Rounds of substitution in a minibinder against a response regulator

The target is a two-component system response regulator from Spirochaetota, and the binder is a 72-residue minibinder.

Target sequence: MNILIVDDKKELCDILEDFLNELNFYKIDKVYNGLEALKKIEEKKYDLMISDIKMPIMDGIELVKNIKKLNISLHIILISGQSDLIESLQNRNLGKYDFLIKPIDTKKLTEILKSIWVF
Starting binder sequence: EEEEEEEEEGEGGRERRLRIIRMMFSFAAKARPRKLSEEEAMKEFDEMLKKLKPPPSMTRRYRAFVLLWVED

Computed backbone of the complex, before any changes:
């Protein structure tokens, strides 16, 4: 399973990677904005992207819109510190994205991973 | 089969590391609504970690992580 972590906070990327490593997910790339994420997705196949919404250069919403244009198979988890924004996006019911509130609830993240991958 | 990178941690070390990681996310979730100052958050965080006795490199990384949630 190839995972891409996208968050402008390097420390979050590192610790999220530590958590995923403990669940035996080791194929992890980290980038720190939406533009870098889009370039990586065009260069390499990922099974899961975990991305912050609020980022410089290209935010997570714009990133997801660009990814949809590629018509690729990629599971997306969006992370936000703003519960109102996530609730609004979920109420649209326009995409199959999972959402997490920062700080990340590792129990919920594990449940999402189990739904995607047998581990 | 690249086990060499994790040999010194062992299974007990992995279990401890996972506990620390889970506690960090749980701590951040509880601390954010309380709007702790950086000093208050680090004091509470350090006290929590004393019982877990993490490796120094892990402590530095996780300390910086906690500060992300206090500022936002």
């Amino acid at each position: 399973m190839n995972i891409l972590i996208v968050d402008d906070k390097k420390e979050l990327c590192d610790i999220l990677e530590d958590f995923l490593n403990e669940l035996n997910f080791y194929k992890i790339d980290k980038v720190y904005n939406g533009l870098e994420a889009l370039k990586k997705i065009e260069e390499k196949k990922y099974d899961l992207m975990i991305s912050d919404i609020k980022m410089p250069i290209m935010d997570g919403i714009e990133l997801v819109k660009n990814i949809k244009k590629l018509n690729i198979s990629l599971h997306i988890i969006l992370i936000s510190g703003q519960s109102d924004l996530i609730e609004s996006l979920q109420n649209r019911n326009l995409g199959k994205y999972d959402f997490l509130i920062k700080p990340i609830d590792t129990k919920k993240l594990t449940e999402i991973l189990k739904s995607i991958w047998v581990f | 089969e690249e086990e060499e990178e994790e040999e010194e941690e062992g299974e007990g070390g992995r279990e401890r590391r996972l506990r620390i990681i889970r506690m960090m996310f749980s701590f951040a979730a509880k601390a954010r609504p309380r709007k702790l100052s950086e000093e208050e958050a680090m004091k509470e965080f350090d006290e929590m970690l004393k019982k877990l006795k993490p490796p120094p490199s892990m402590t530095r990384r996780y300390r910086a992580f906690v500060l992300l949630w206090v500022e936002d």

Every structure and every outcome described here was computed by a model, and none was measured in an experiment.

The first round made three substitutions in the binder: R14A and R17L on helix 1, and R61A on helix 3. R14 and R17 both lay against the target's E22, and R17 also formed a salt bridge with it. R61 touched D14 and I15 and formed a salt bridge with D18. Under R14A, R17L and R61A together, binding to the target was predicted to be worse, so the starting design remained the baseline. The model gave no trustworthy placement for the new side chains. All three substitutions removed positive charge facing an acidic part of the target, which may explain the loss, though the round cannot say which mattered most.

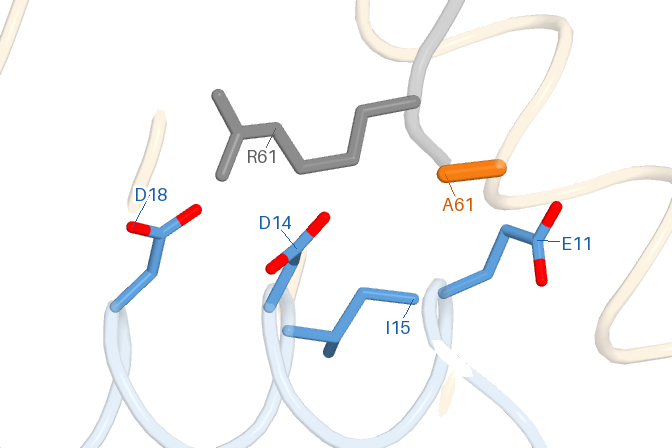
R61A in close-up, with target residues E11, D14, I15 and D18; the old side chain is gray, the new one orange and the target's residues blue. The close-ups each come from a single predicted structure, whose polar contacts are dashed; a bond that most other predictions lack is treated as absent in the text.

The second round combined F25Y on helix 1 with R61T and W69F on helix 3. F25 sat against the target's I15, I104 and T106, R61 held its salt bridge with D18, and W69 lay on L12, K102 and P103. With all three in place, the target was predicted to be engaged better than by the running best, and they were carried forward. Y25 kept all three of F25's contacts, while T61 and F69 held none reliably. The binder also shifted: A29 now met P103 and A64 met I15, but Y62 lost I15 and its hydrogen bond to D18, and L68 lost K9. The new placement may matter more than any one side chain, and the gain cannot be assigned to one substitution.

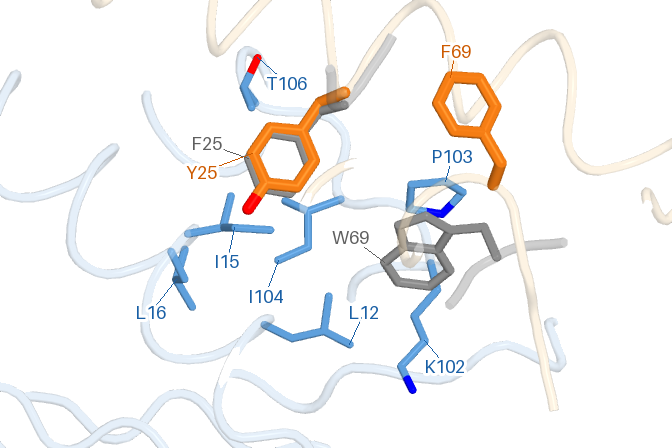
F25Y and W69F, with target residues L12, I15, L16, K102, P103, I104 and T106.

Next came R14L on helix 1 with L67I and L68Y on helix 3. In the new baseline, R14 hydrogen-bonded to N24 and to the backbone of E22, L67 touched E11, and L68 only grazed L12 and P103. Under these substitutions, the predicted affinity of the binder moved sharply downward, and the baseline stood. No dependable arrangement of the complex emerged. Leucine cannot make the hydrogen bonds that R14 made, which is one plausible cause, but the three changes were not separated.

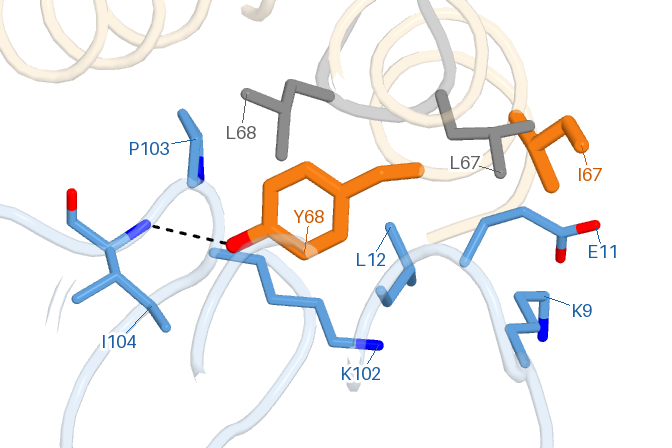
L68Y and L67I, with target residues K9, E11, L12, K102, P103 and I104.

The fourth round tested R32D alone, on helix 1, where R32 rested against the target's K102 and P103. Under R32D, binding was predicted to be far worse, and the substitution was dropped. The model no longer placed the binder with confidence. Charge alone does not explain this, since an acid might have been expected to suit K102. The loss of arginine's long side chain, which reached both residues, is a more likely reason.

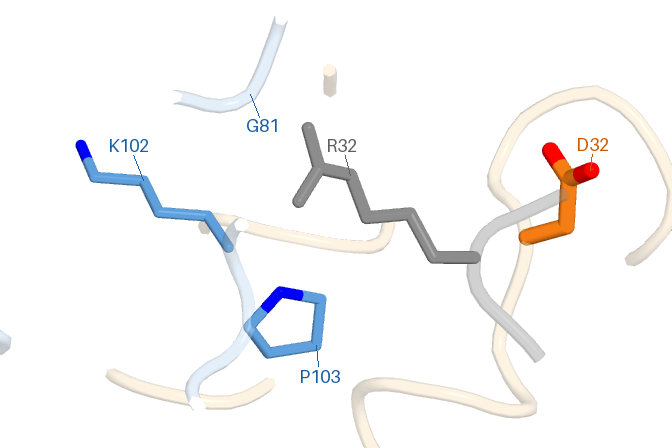
R32D, with target residues G81, K102 and P103.

M24V, on helix 1, was then paired with D72Q, in the loop at the binder's far end. M24 made no lasting contact with the target, and D72 came only marginally close to K102. With M24V and D72Q in place, the target was predicted to be engaged better than by the running best, and both were kept. V24 now touched I15, while Q72 touched nothing consistently. The binder shifted again: Y25 reached P103, and Y62 regained I15 and its hydrogen bond to D18, while R32 lost P103 and A64 lost I15. The extra nonpolar contact at I15 may have helped, but the pair was not tested apart.

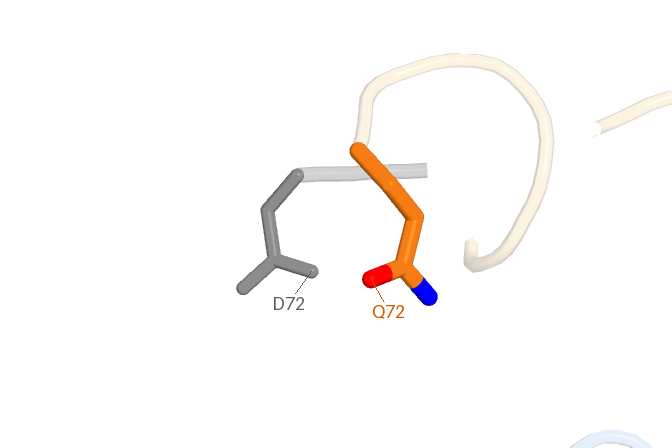
D72Q, with the old binder laid onto the new pose; no target residue is close enough to be drawn.

The sixth round made R17A alone. R17, on helix 1, lay against E22 and formed a salt bridge with it. Under R17A, the predicted affinity of this binder did not move appreciably, and the baseline was left as it was. A17 still touched E22, though it could no longer form the salt bridge. That charge pair, then, seems to contribute little in this setting.

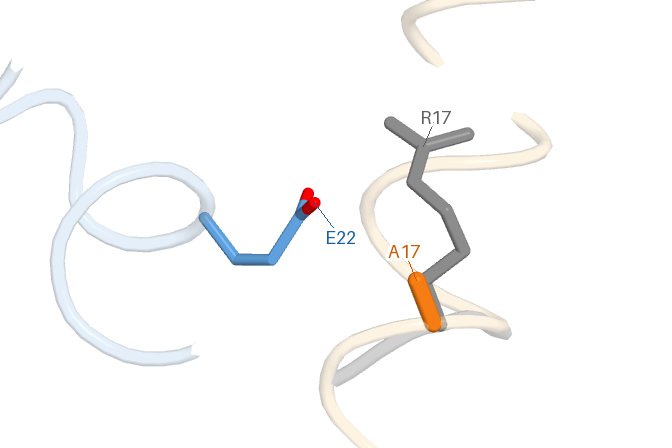
R17A, with target residue E22.

M58R followed, in the loop before helix 3, where M58 had no stable contact with the target. Under M58R, binding to the target was predicted to be better, and R58 joined the baseline. It formed a salt bridge with D18, the same acid that R61 had paired with in the starting design. As this was a single substitution, the gain belongs to it, and the attraction between opposite charges is the likely reason.

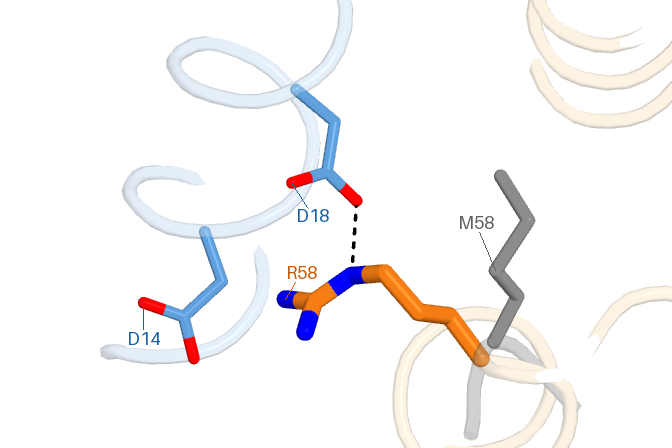
M58R, with target residues D14 and D18.

The eighth round returned to position 32 with R32K. R32 was by now hydrogen-bonded to the backbone of K102. With R32K in place, the target was predicted to be engaged better than by the running best, and the lysine was carried forward. K32 made the same backbone hydrogen bond, and R14, elsewhere on helix 1, gained one to N24. Lysine keeps the positive charge and the ability to hydrogen-bond, which fits its being accepted, but the contacts do not fully show why it should be an improvement.

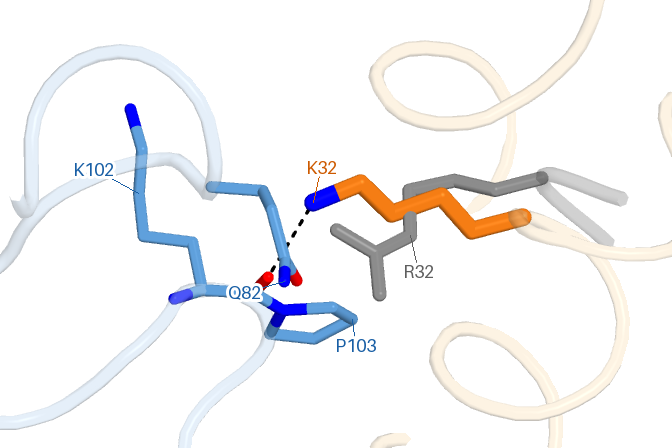
R32K, with target residues Q82, K102 and P103.

Another triple followed: G12E at the start of helix 1, S57R in the loop before helix 3, and L68V on helix 3. G12 and S57 made no firm contact, while L68 touched K9 and L12. Under this combination, the predicted affinity moved far downward, and the baseline held. The binder could not be placed reliably. G12E put a negative charge on a binder that faces several target acids, which may have hurt, but nothing in this round isolates it.

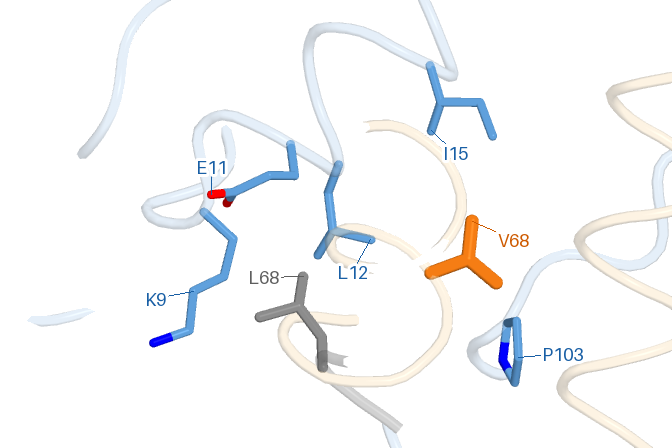
L68V laid onto the earlier design's pose, with target residues K9, E11, L12, I15 and P103.

F65A was then tried alone. F65, on helix 3, lay against L12 and I15. Under F65A, binding was predicted to be essentially unaffected, so F65 stayed. A65 kept I15 but lost L12, and K32 lost its hydrogen bond to the backbone of K102. The remaining nonpolar contacts around I15 may make up for the missing ring.

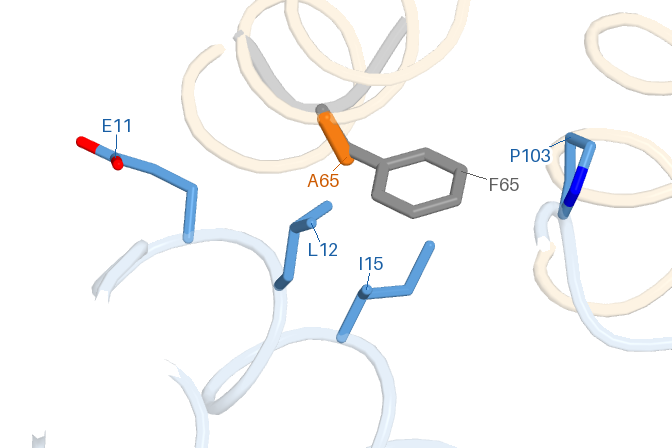
F65A, with target residues E11, L12, I15 and P103.

K50D changed helix 2, at a position with no steady contact to the target. With K50D in place, the target was predicted to be engaged about as well as by the running best, and the baseline did not change. D50 made no contact either, and the only difference noted was that I21 lost I15. Even a reversal of charge probably matters little this far from the target.

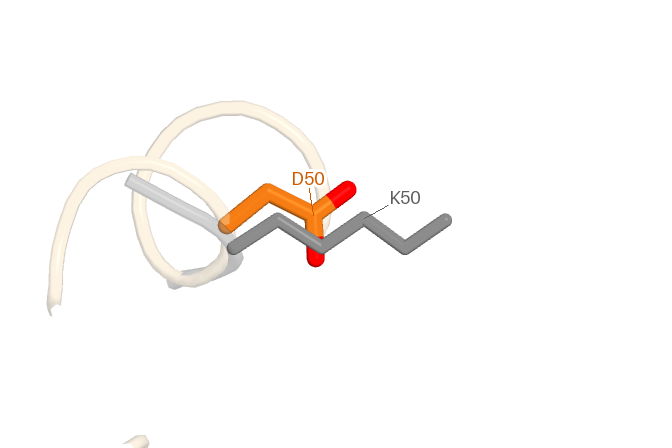
K50D; no target residue is close enough to be drawn.

The next round joined R14Q on helix 1 with F65I and F69R on helix 3. R14 touched E22 and hydrogen-bonded to N24 and Y26, F65 met L12 and I15, and F69 had come to rest on L12, K102 and P103. Under the three together, the predicted affinity moved far downward, and none was kept. The model found no convincing pose. F69R would place a positive charge beside the target's K102, a likely source of repulsion, although the other two changes may share the blame.

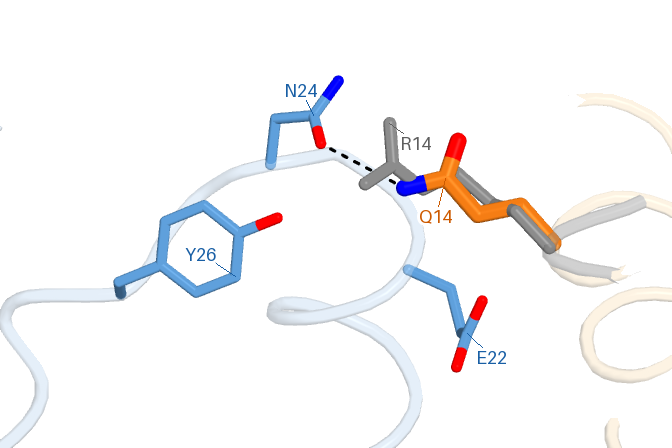
R14Q, with target residues E22, N24 and Y26.

Y25V and F69Y were tested together. Y25, on helix 1, touched I15, I104 and T106, and F69, on helix 3, touched L12, K102 and P103. Under Y25V and F69Y, binding was predicted to be far worse, and the baseline was retained. Here the contacts could still be read. V25 met only P103 and I104, and Y69 only P103; I21 and V24 both lost I15, and K32 lost its backbone hydrogen bond. Valine is smaller than tyrosine and has no ring, so it probably covers less of the nonpolar surface, but F69Y may also have contributed.

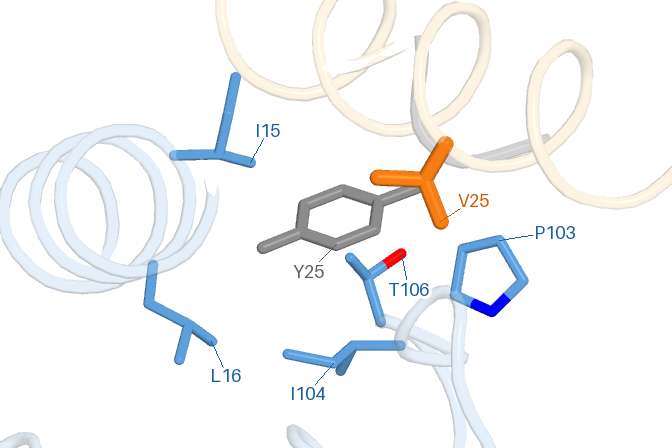
Y25V, with target residues I15, L16, P103, I104 and T106.

M42L altered helix 2, where M42 had no lasting contact with the target. With M42L in place, the target was predicted to be engaged about as well as by the running best, and M42 stayed. L42 made no contact either, which fits a swap of one nonpolar side chain for another away from the interface.

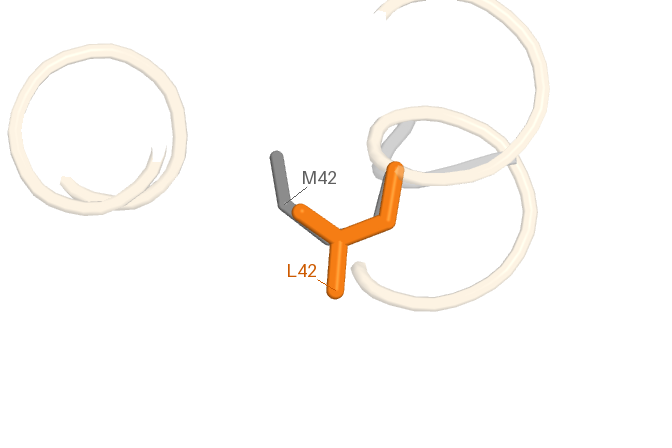
M42L; no target residue is close enough to be drawn.

F65A then returned alongside L68V, both on helix 3. F65 touched L12 and I15, and L68 touched K9 and L12. Under the pair, the predicted affinity stayed about where it was, and neither was adopted. A65 met E11 and I15, and V68 met K9, E11 and L12, while K32 lost its backbone hydrogen bond and F69 lost K102. Valine is still nonpolar, which may be enough at position 68.

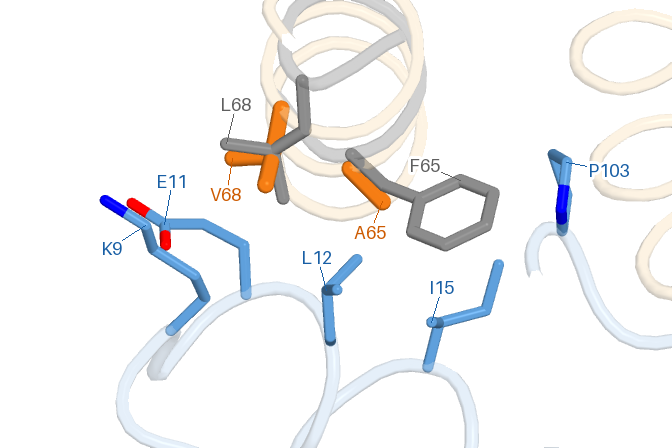
F65A and L68V, with target residues K9, E11, L12, I15 and P103.

The next three substitutions were R17K and A29V on helix 1 and Y62F on helix 3. R17 touched E22 and formed its salt bridge, A29 just reached P103, and Y62 lay on I15 and hydrogen-bonded to D18. Under this set, binding was predicted to be far worse, and the baseline stood. The placement became unreliable. Phenylalanine lacks the hydroxyl needed for Y62's hydrogen bond, which may be part of the cause, but the substitutions were never separated.

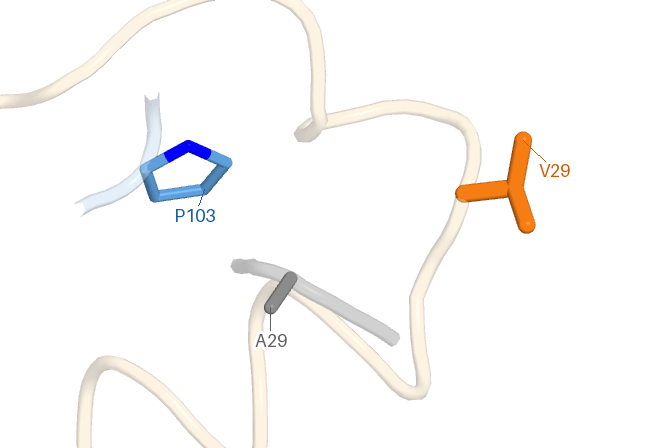
A29V laid onto the earlier design's pose, with target residue P103.

K43R, on helix 2 and out of contact with the target, was combined with F65A, which again replaced a ring resting on L12 and I15. With both in place, the target was predicted to be engaged about as well as by the running best, and the baseline was unchanged. R43 made no contact, A65 kept only I15, and K32 again lost its backbone hydrogen bond. K43R preserves the charge at a distant site, so little effect would be expected from it.

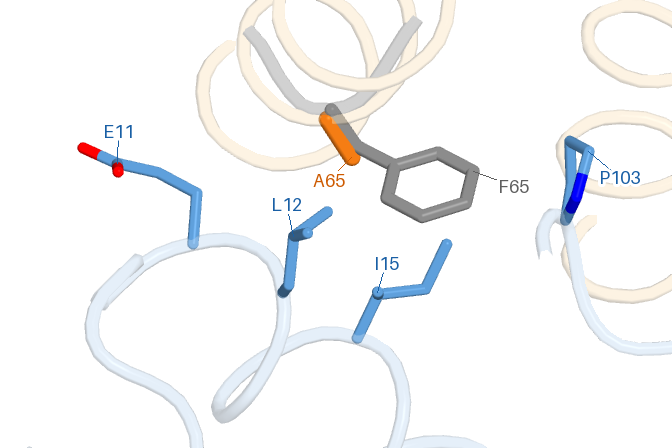
F65A, with target residues E11, L12, I15 and P103.

S57R, F65A and L68V were then combined. S57 had no firm contact, F65 touched L12 and I15, and L68 touched K9 and L12. Under the trio, the predicted affinity barely moved, and the baseline remained. R57 gained no contact, A65 kept I15, and V68 met K9, E11 and L12. R14 gained a hydrogen bond to the backbone of E22 and Q72 one to K102, while I21 lost I15. These scattered gains and losses may roughly cancel. Since S57R and L68V were tolerated here, G12E becomes the main suspect in the earlier triple, though not a proven one.

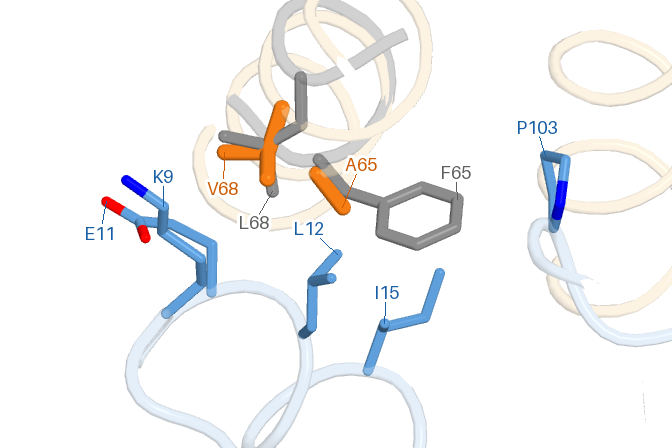
L68V and F65A, with target residues K9, E11, L12, I15 and P103.

The last round made I21M, A29I and K32L, all on helix 1. I21 touched I15, D18 and F19, A29 just reached P103, and K32 hydrogen-bonded to the backbone of K102. Under these substitutions, binding was predicted to be far worse, and all were dropped. No reliable pose was found. Leucine at position 32 has neither charge nor hydrogen-bonding ability, a plausible reason, but the other two changes cannot be cleared.

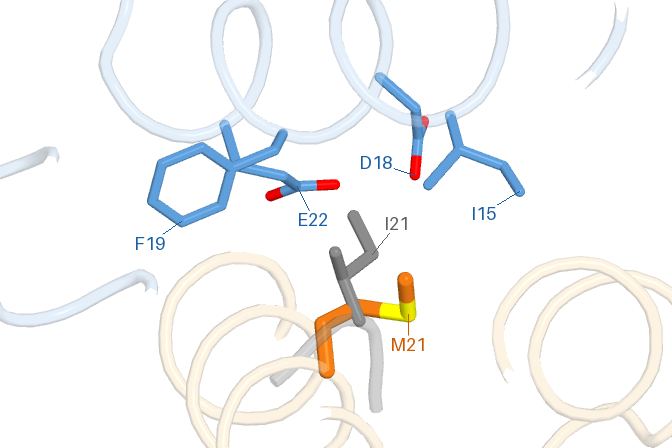
I21M, with target residues I15, D18, F19 and E22.

The best design overall was therefore the one reached with R32K. It carries M24V, F25Y, R32K, M58R, R61T, W69F and D72Q, and is predicted to bind far better than the starting design.

Final binder sequence: EEEEEEEEEGEGGRERRLRIIRMVYSFAAKAKPRKLSEEEAMKEFDEMLKKLKPPPSRTRTYRAFVLLFVEQ

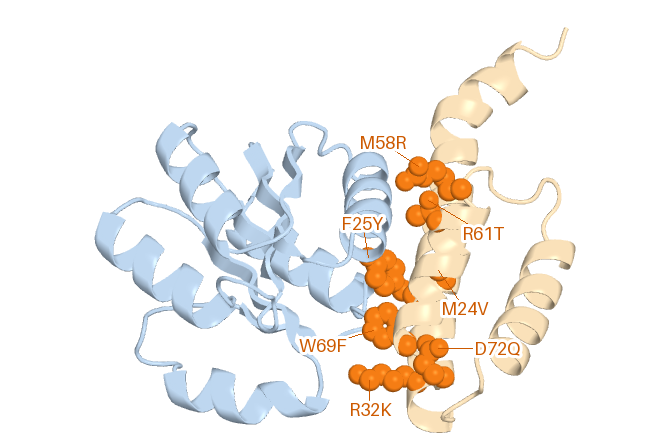
The whole final complex, with the target in pale blue, the binder in pale orange, and the side chains that differ from the start as orange spheres.

Taken together, the predictions favor a binder that lays helices 1 and 3 over the target's nonpolar patch at L12, I15, F19, P103 and I104, and meets the acids beside it with positive charge. On helix 1, L18, I21, V24 and Y25 supply nonpolar or aromatic contact. Position 25 appears to want a ring: both phenylalanine and tyrosine held its contacts, while valine appeared in a pair that did far worse. On helix 3, F69 covers L12, K102 and P103, and both arginine and tyrosine there came in failing combinations. F65 can shrink to alanine, and L68 to valine, at little predicted cost.

The clearest charge lesson is R58, whose salt bridge with D18 came with a gain from a single substitution. R17's salt bridge with E22 looks dispensable, since alanine did about as well. Position 32 favors a long, positive side chain: lysine improved on arginine, aspartate alone was far worse, and leucine failed in company. Y62, with its hydrogen bond to D18, and R14, with its polar contacts around E22 and N24, are best left alone, though their replacements were tested only in groups. The same caution applies to enlarging A29 or adding an acid at G12. The helix 2 positions tried, 42, 43 and 50, lie away from the target and offer little to gain or lose.